A binder at this site had to cover exposed hydrophobic side chains while accommodating the charged and polar groups around them. The target was a tail assembly chaperone from Vibrionaceae, and the binder a 76-residue minibinder. Both the complexes and the binding outcomes described here were computed, not measured.

Target sequence: MKISDVIDRLGVDLVDKDYVHWSREALLSYINDGLSEMALSLPSQFRVVATVQTETGEVTLPPDGIKVLSVQEVEGRPVNYVEMVKLNQLDAAWRGRVGQPSSWTQQEDEERSYSLYPRPATRVSVTHAYSAFMPRQEDDELPVHPAFLPAVVDYALYRAYGKDGQHASEQTKSMSHYHTFNAAIGREAEVKQRHKRERAQRENQR

Starting binder: DQAKIYYVQLILQGEYADEAFDRLREAYRAYEKAPSEKRVAEIERILARIRENFGEGEELSRKLSAALRREFREGQ

In silico complex, binder last:
Amino acid sequence: MKISDVIDRLGVDLVDKDYVHWSREALLSYINDGLSEMALSLPSQFRVVATVQTETGEVTLPPDGIKVLSVQEVEGRPVNYVEMVKLNQLDAAWRGRVGQPSSWTQQEDEERSYSLYPRPATRVSVTHAYSAFMPRQEDDELPVHPAFLPAVVDYALYRAYGKDGQHASEQTKSMSHYHTFNAAIGREAEVKQRHKRERAQRENQR
Amino acid sequence: DQAKIYYVQLILQGEYADEAFDRLREAYRAYEKAPSEKRVAEIERILARIRENFGEGEELSRKLSAALRREFREGQ
Repeated sequence: MKISDVIDRLGVDLVDKDYVHWSREALLSYINDGLSEMALSLPSQFRVVATVQTETGEVTLPPDGIKVLSVQEVEGRPVNYVEMVKLNQLDAAWRGRVGQPSSWTQQEDEERSYSLYPRPATRVSVTHAYSAFMPRQEDDELPVHPAFLPAVVDYALYRAYGKDGQHASEQTKSMSHYHTFNAAIGREAEVKQRHKRERAQRENQR
Repeated sequence: DQAKIYYVQLILQGEYADEAFDRLREAYRAYEKAPSEKRVAEIERILARIRENFGEGEELSRKLSAALRREFREGQ
């Protein structure tokens, strides 16, 4: 399904098939804003796994990267996350240690970069997963599973009805679509958190 | 540098609630303040128990023990 198909559907739903009140560019921007909100709430739907090179052990995501989800391997060897506070307590000089990386750490407020511990002596390959989003064009495919199409439409309708904002009935429609969008997104996020808790509980019983 | 790295890696691999790793932290800090044969021997004793009770830490315990002895000998 292309983004242009979603725009065509919005034109029908808004009874504006000639795009006189809402241009195709405006509807495209509403769709992209909705997808951006979804990327923040459902990062697994926007997951990218990539391998990159680092000589310093410092890695920053590309421009479309939102948040590091996991650092999986360095030169094919698994690495584990460690909180920076704990690493500081264990080794105040950790930033200068050079060796075979076994861990990664991240500043609490910095989601787009991370550091390896120890730092590599030479250039190494790092495999990591991150969430990514870049605004789409009309010719692009919808970047989420088709089950999320109703949520994308609801967000766009929220924005479209909110634009004209002078009539109470349109504001009511706008907020109704916003609530439906958030309910759909929140339900999916809640289900994933529950499954994550259940897995952790099973591992703790070992 | 190698001993410190292996020490940190072993602590991070171990379980937080296990007393053996708490004892390792205490012994290693004491060694760093004042290196001595007594303090190296204490660390080696703790590492031997970790190897016996925590198979995941066996390789790192062995590496740390060797690196610690090397570091101490070179510092004499």

The binder lay against the target mainly through its first helix. Lys4, Val8, Ile11 and Leu12 gathered around the target's helical Leu90, Asp1 and Ile5 met Arg97 on a target loop, and Gln9 hydrogen-bonded to Ser102 on a target strand. Every replacement was in the binder, and all residues numbered above 76 belong to the target. The starting design was the first reference.

Introducing p.Lys4Arg + p.Val8Ile lowered predicted binding. Lys4 had hydrogen-bonded to the Leu90 backbone and packed against Asp91 and Arg97. Arginine traded this for a salt bridge with Asp91, while bringing its positive charge close to Arg97. Ile8 kept Leu90 and Tyr117 and reached Asp91. The lost hydrogen bond and the charge repulsion may have outweighed the gains.

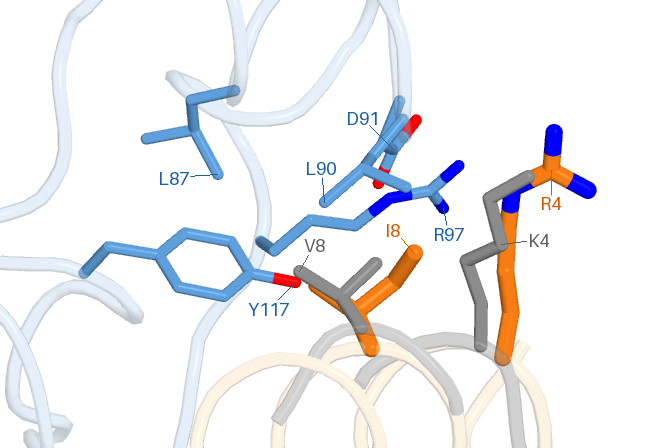
Close-up of p.Lys4Arg + p.Val8Ile by Leu90, Asp91 and Arg97, with old side chains gray, new ones orange and target residues blue. Only one of the repeated predictions is pictured each time, with dashes for its possible hydrogen bonds; the text follows the consensus of the predictions, so the two can differ.

For p.Lys4His + p.Leu12Lys, the computed verdict was much worse binding. No reliable pose emerged, so any explanation rested on the old contacts. Leu12 had lain against Val82, Lys86 and Leu90, where a lysine would put charge beside hydrophobic groups and another lysine. Histidine may also have been too short to replace Lys4.

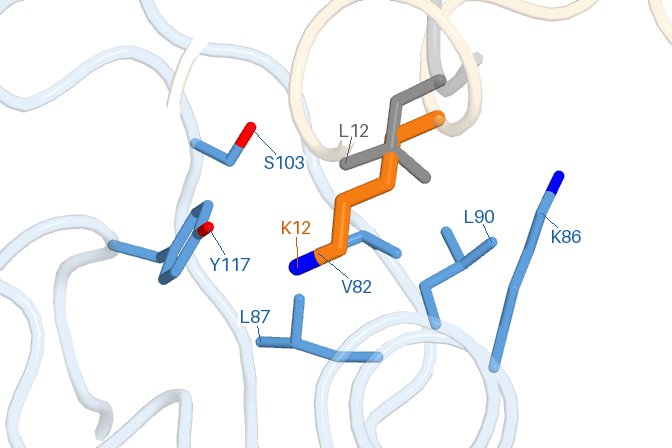
p.Leu12Lys laid onto the reference pose, near Val82, Lys86 and Leu90.

Calculations indicated that p.Tyr7Phe + p.Val8Thr favored complex formation. Phe7 only grazed Leu90, as tyrosine had, and Thr8, which shares valine's branched shape, still packed against Leu90 and Tyr117. One hydroxyl had gone and another had arrived, but the contacts did not explain the gain. Both replacements were carried into the new reference.

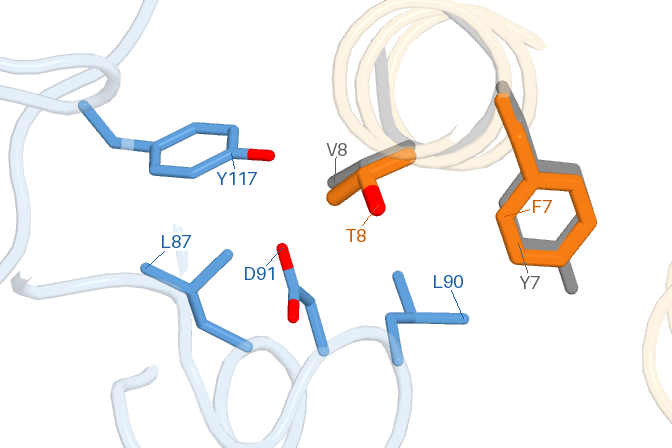
p.Tyr7Phe + p.Val8Thr near Leu90 and Tyr117.

Incorporating p.Ile11Glu + p.Glu15Asp left predicted affinity about the same. Glu11 still lay against Leu90, presumably through its methylene groups, and neither acid at loop position 15 had a lasting partner. Phe7 gained packing with Leu90 and Leu12 with Tyr117, while Gln9 lost a hydrogen bond to the Gln100 backbone. The reference stayed unchanged.

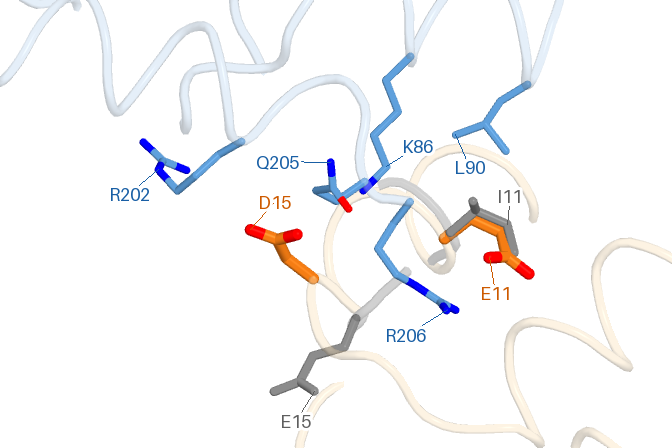
p.Ile11Glu + p.Glu15Asp with Lys86 and Leu90.

The mutant p.Asp1Glu + p.Phe7Met was classed as strongly affinity-lowering in the model. Asp1, at the binder's amino terminus, had formed a salt bridge with Arg97, which the longer glutamate hardly reached despite its identical charge. Met7 brushed Leu90 as phenylalanine had. Losing the ion pair, the aromatic ring or both could have been responsible.

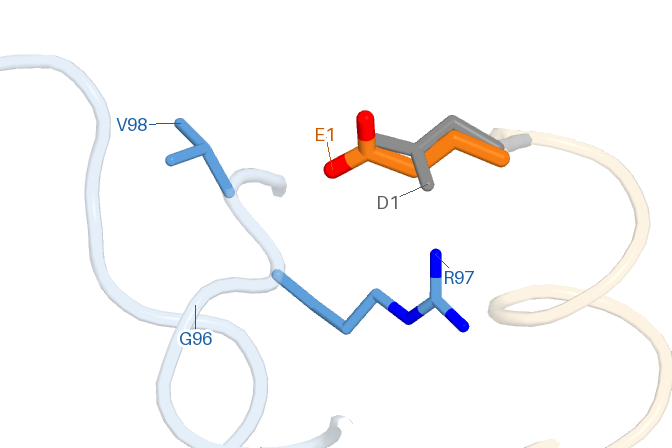
p.Asp1Glu beside Arg97 and Val98.

The binder bearing p.Asp1Lys + p.Thr8Lys was predicted to fall far short of the reference. It could not be placed with confidence. Lys1 would have turned an attraction to Arg97 into a repulsion, and Lys8 would have pushed a long, charged side chain into the space threonine filled between Leu90 and Tyr117.

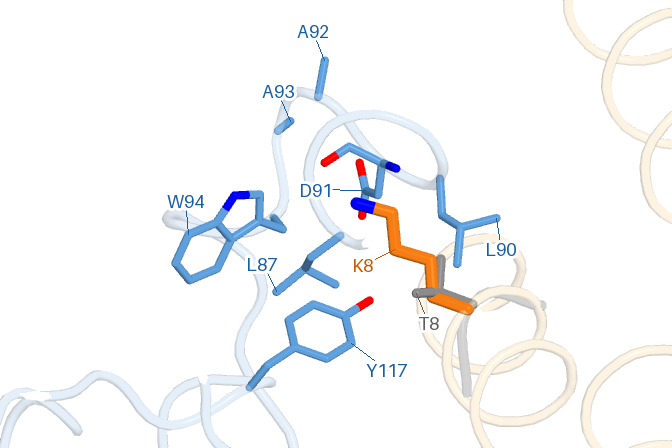
p.Thr8Lys laid onto the reference pose, near Leu90, Asp91 and Tyr117.

Introducing p.Asp1Glu + p.Ile5Arg sharply lowered expected binding. Glu1 made a backbone hydrogen bond with Arg97 in place of the salt bridge. Where Ile5 had packed against Arg97, arginine extended to Val98, Gly99 and Pro118 and hydrogen-bonded to the Val98 backbone. Thr8, Gln9 and Leu12 also gained packing. The wider footprint apparently could not repay the lost ion pair or the added positive charge near Arg97.

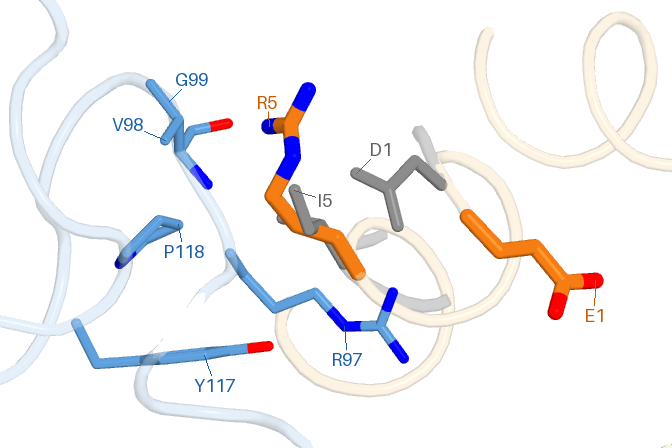
p.Asp1Glu + p.Ile5Arg against Arg97, Val98, Gly99 and Pro118.

With p.Thr8Tyr + p.Leu12Trp, modelled binding worsened greatly. No dependable pose was found. Thr8 and Leu12 sat a helical turn apart, both against Leu90, and large rings there probably held the helix away from the target.

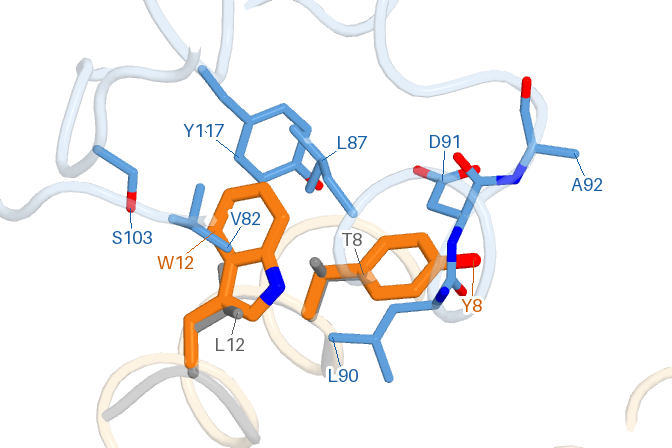
p.Thr8Tyr + p.Leu12Trp laid onto the reference pose, near Val82, Leu90 and Tyr117.

Calculations indicated that p.Ile5Val + p.Thr8Val was roughly neutral toward complex formation. Val5 kept Arg97 and also met Pro118, while Val8 retained Leu90 and Tyr117. Compact branched side chains seemed to suit both positions. The result suggested that the Thr8 hydroxyl was dispensable, although Val5 could have masked its loss. Neither replacement was kept.

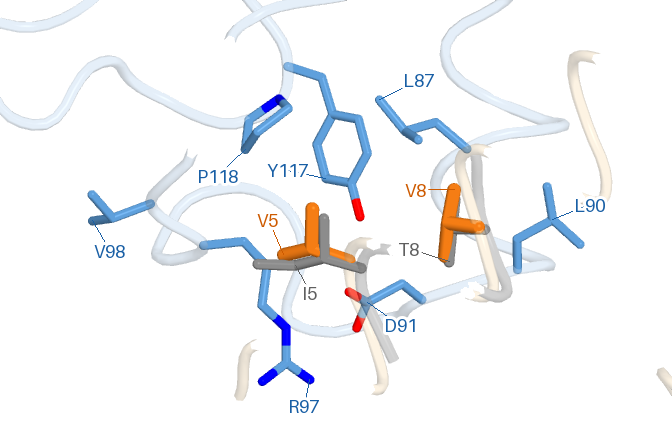
p.Ile5Val + p.Thr8Val near Leu90, Arg97, Tyr117 and Pro118.

Incorporating p.Thr8Trp + p.Leu12Tyr cut predicted affinity severely. Swapping the two rings again gave no trustworthy complex. This supported the inference that the surface formed by Val82, Leu90 and Tyr117 lacked room for such a pair, without showing which position was less tolerant.

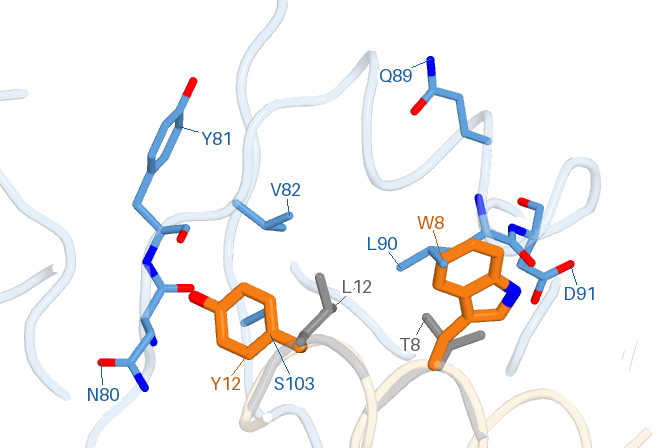
p.Thr8Trp + p.Leu12Tyr laid onto the reference pose, near Val82, Gln89 and Leu90.

The mutant p.Asp1Tyr + p.Ile5Tyr was computed to be strongly affinity-lowering. Tyr1 offered Arg97 a backbone hydrogen bond but no ion pair. Tyr5 spread over Arg97, Tyr117 and Pro118 and bonded to the Val98 backbone, and Thr8 and Leu12 gained contacts. However, Lys4 left Arg97, and Gln9 lost its hydrogen bonds to Gln100 and Ser102. The bulk may have shifted the helix at the expense of its polar anchors.

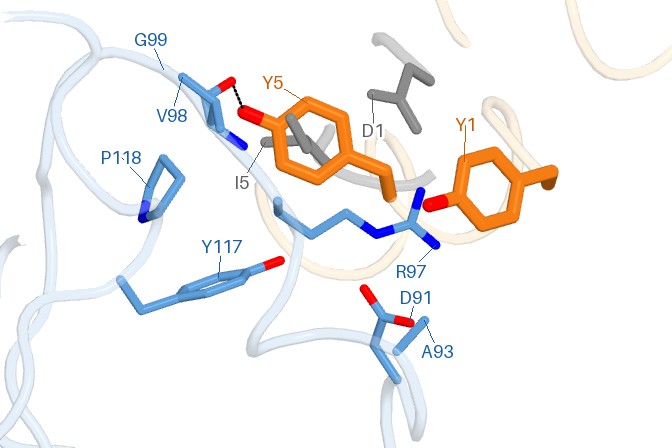
p.Asp1Tyr + p.Ile5Tyr by Arg97, Val98, Tyr117 and Pro118.

The binder bearing p.Phe7Leu + p.Ile11Thr greatly underperformed the reference in predicted binding. Leu7 lost even the light touch on Leu90, whereas Thr11 still packed there. Since glutamate had been tolerated at position 11, polarity alone was an unlikely cause. Shrinking both side chains may have left Leu90 poorly covered.

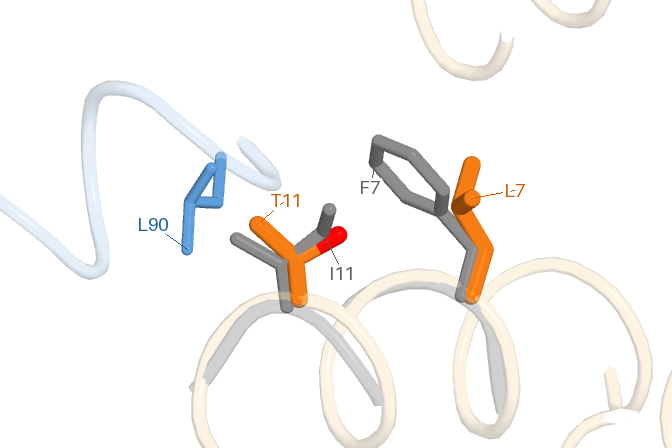
p.Phe7Leu + p.Ile11Thr beside Leu90.

Introducing p.Gln2Asn + p.Phe7Trp weakened predicted binding. Position 2 remained marginal, skimming Arg97 instead of Val98. Trp7 packed properly against Leu90, and the binder's Arg29 gained a hydrogen bond to the Gln89 backbone. Asp1, though, lost its salt bridge with Arg97, which might have cancelled any benefit from the larger ring.

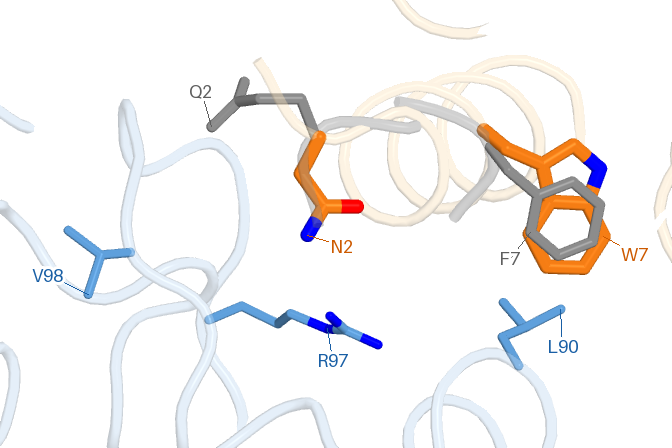
p.Gln2Asn + p.Phe7Trp with Leu90, Arg97 and Val98.

For p.Gln9Leu + p.Glu15Leu, the computed verdict was far poorer binding. The Gln9 amide had hydrogen-bonded to Ser102 and the Gln100 backbone, whereas leucine could only pack against Tyr117. Position 15 had no persistent contact before or after. The lost hydrogen bonds were the likelier cause, although removing the acid may have contributed.

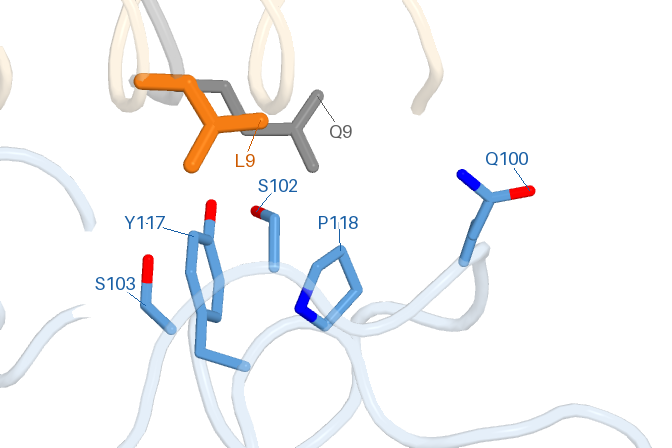
p.Gln9Leu near Gln100, Ser102 and Tyr117.

Calculations indicated that p.Tyr16Gly + p.Gly75Ser favored complex formation. Tyr16, in the loop after the first helix, had only grazed Lys86. Neither Gly16 nor Ser75, in the fourth helix, held a contact with the target, and Gln9 lost its bond to Gln100. Yet Glu15 now formed a salt bridge with Lys86, so glycine perhaps freed the loop to bring the charges together, though its effect was not isolated. This mutant became the reference.

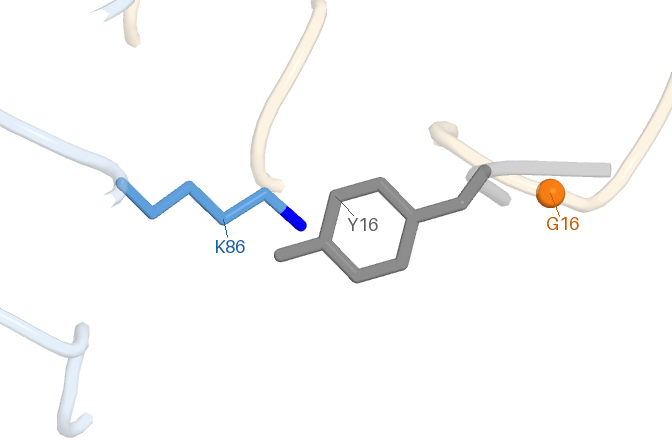
p.Tyr16Gly beside Lys86.

Incorporating p.Phe7Leu + p.Glu15Arg greatly reduced expected affinity. Leu7 again fell away from Leu90, and Arg15 gave up both the packing and the salt bridge with Lys86. Charge reversal beside a lysine was a plausible cause, but Leu7 had already appeared in another large loss.

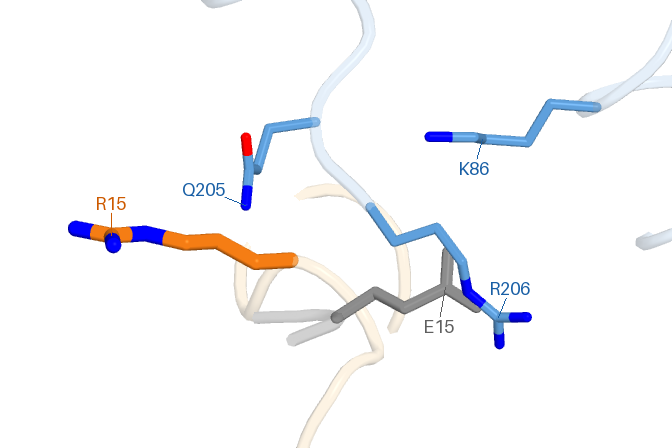
p.Glu15Arg with Lys86, Gln205 and Arg206.

The best design overall therefore carried p.Tyr7Phe + p.Val8Thr + p.Tyr16Gly + p.Gly75Ser. It was predicted to bind far better than the start, through a confidently modelled interface.

Final binder: DQAKIYFTQLILQGEGADEAFDRLREAYRAYEKAPSEKRVAEIERILARIRENFGEGEELSRKLSAALRREFRESQ

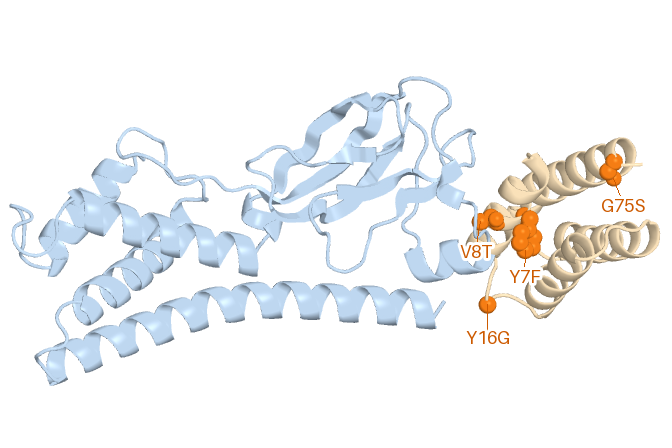
The whole final complex, with the target pale blue, the binder pale orange and side chains that differ from the start as orange spheres.

The predictions favored a helix fitted closely around the target's Leu90, with support from Arg25 in the binder's second helix. They favored Lys4 bonding to the Leu90 backbone, isoleucine or valine at position 5 against Arg97 and Pro118, threonine or valine at 8 against Leu90 and Tyr117, and Leu12 against Val82, Lys86 and Leu90. Position 11 accepted isoleucine or glutamate. Phenylalanine fared best at 7 despite little direct contact. Around this core, the models favored Gln9 for Ser102 and an acidic Glu15 for Lys86, with glycine beside it. Asp1 seemed worth keeping, since every mutant replacing it fared badly, although its salt bridge was not among the final contacts.

The predictions disfavored large rings or lysine at 8 and 12, bulky residues at 5, added positive charge facing Arg97 or Lys86, and trading hydrogen bonds for extra packing. Because every replacement came paired with another, these single-position preferences remained inferences.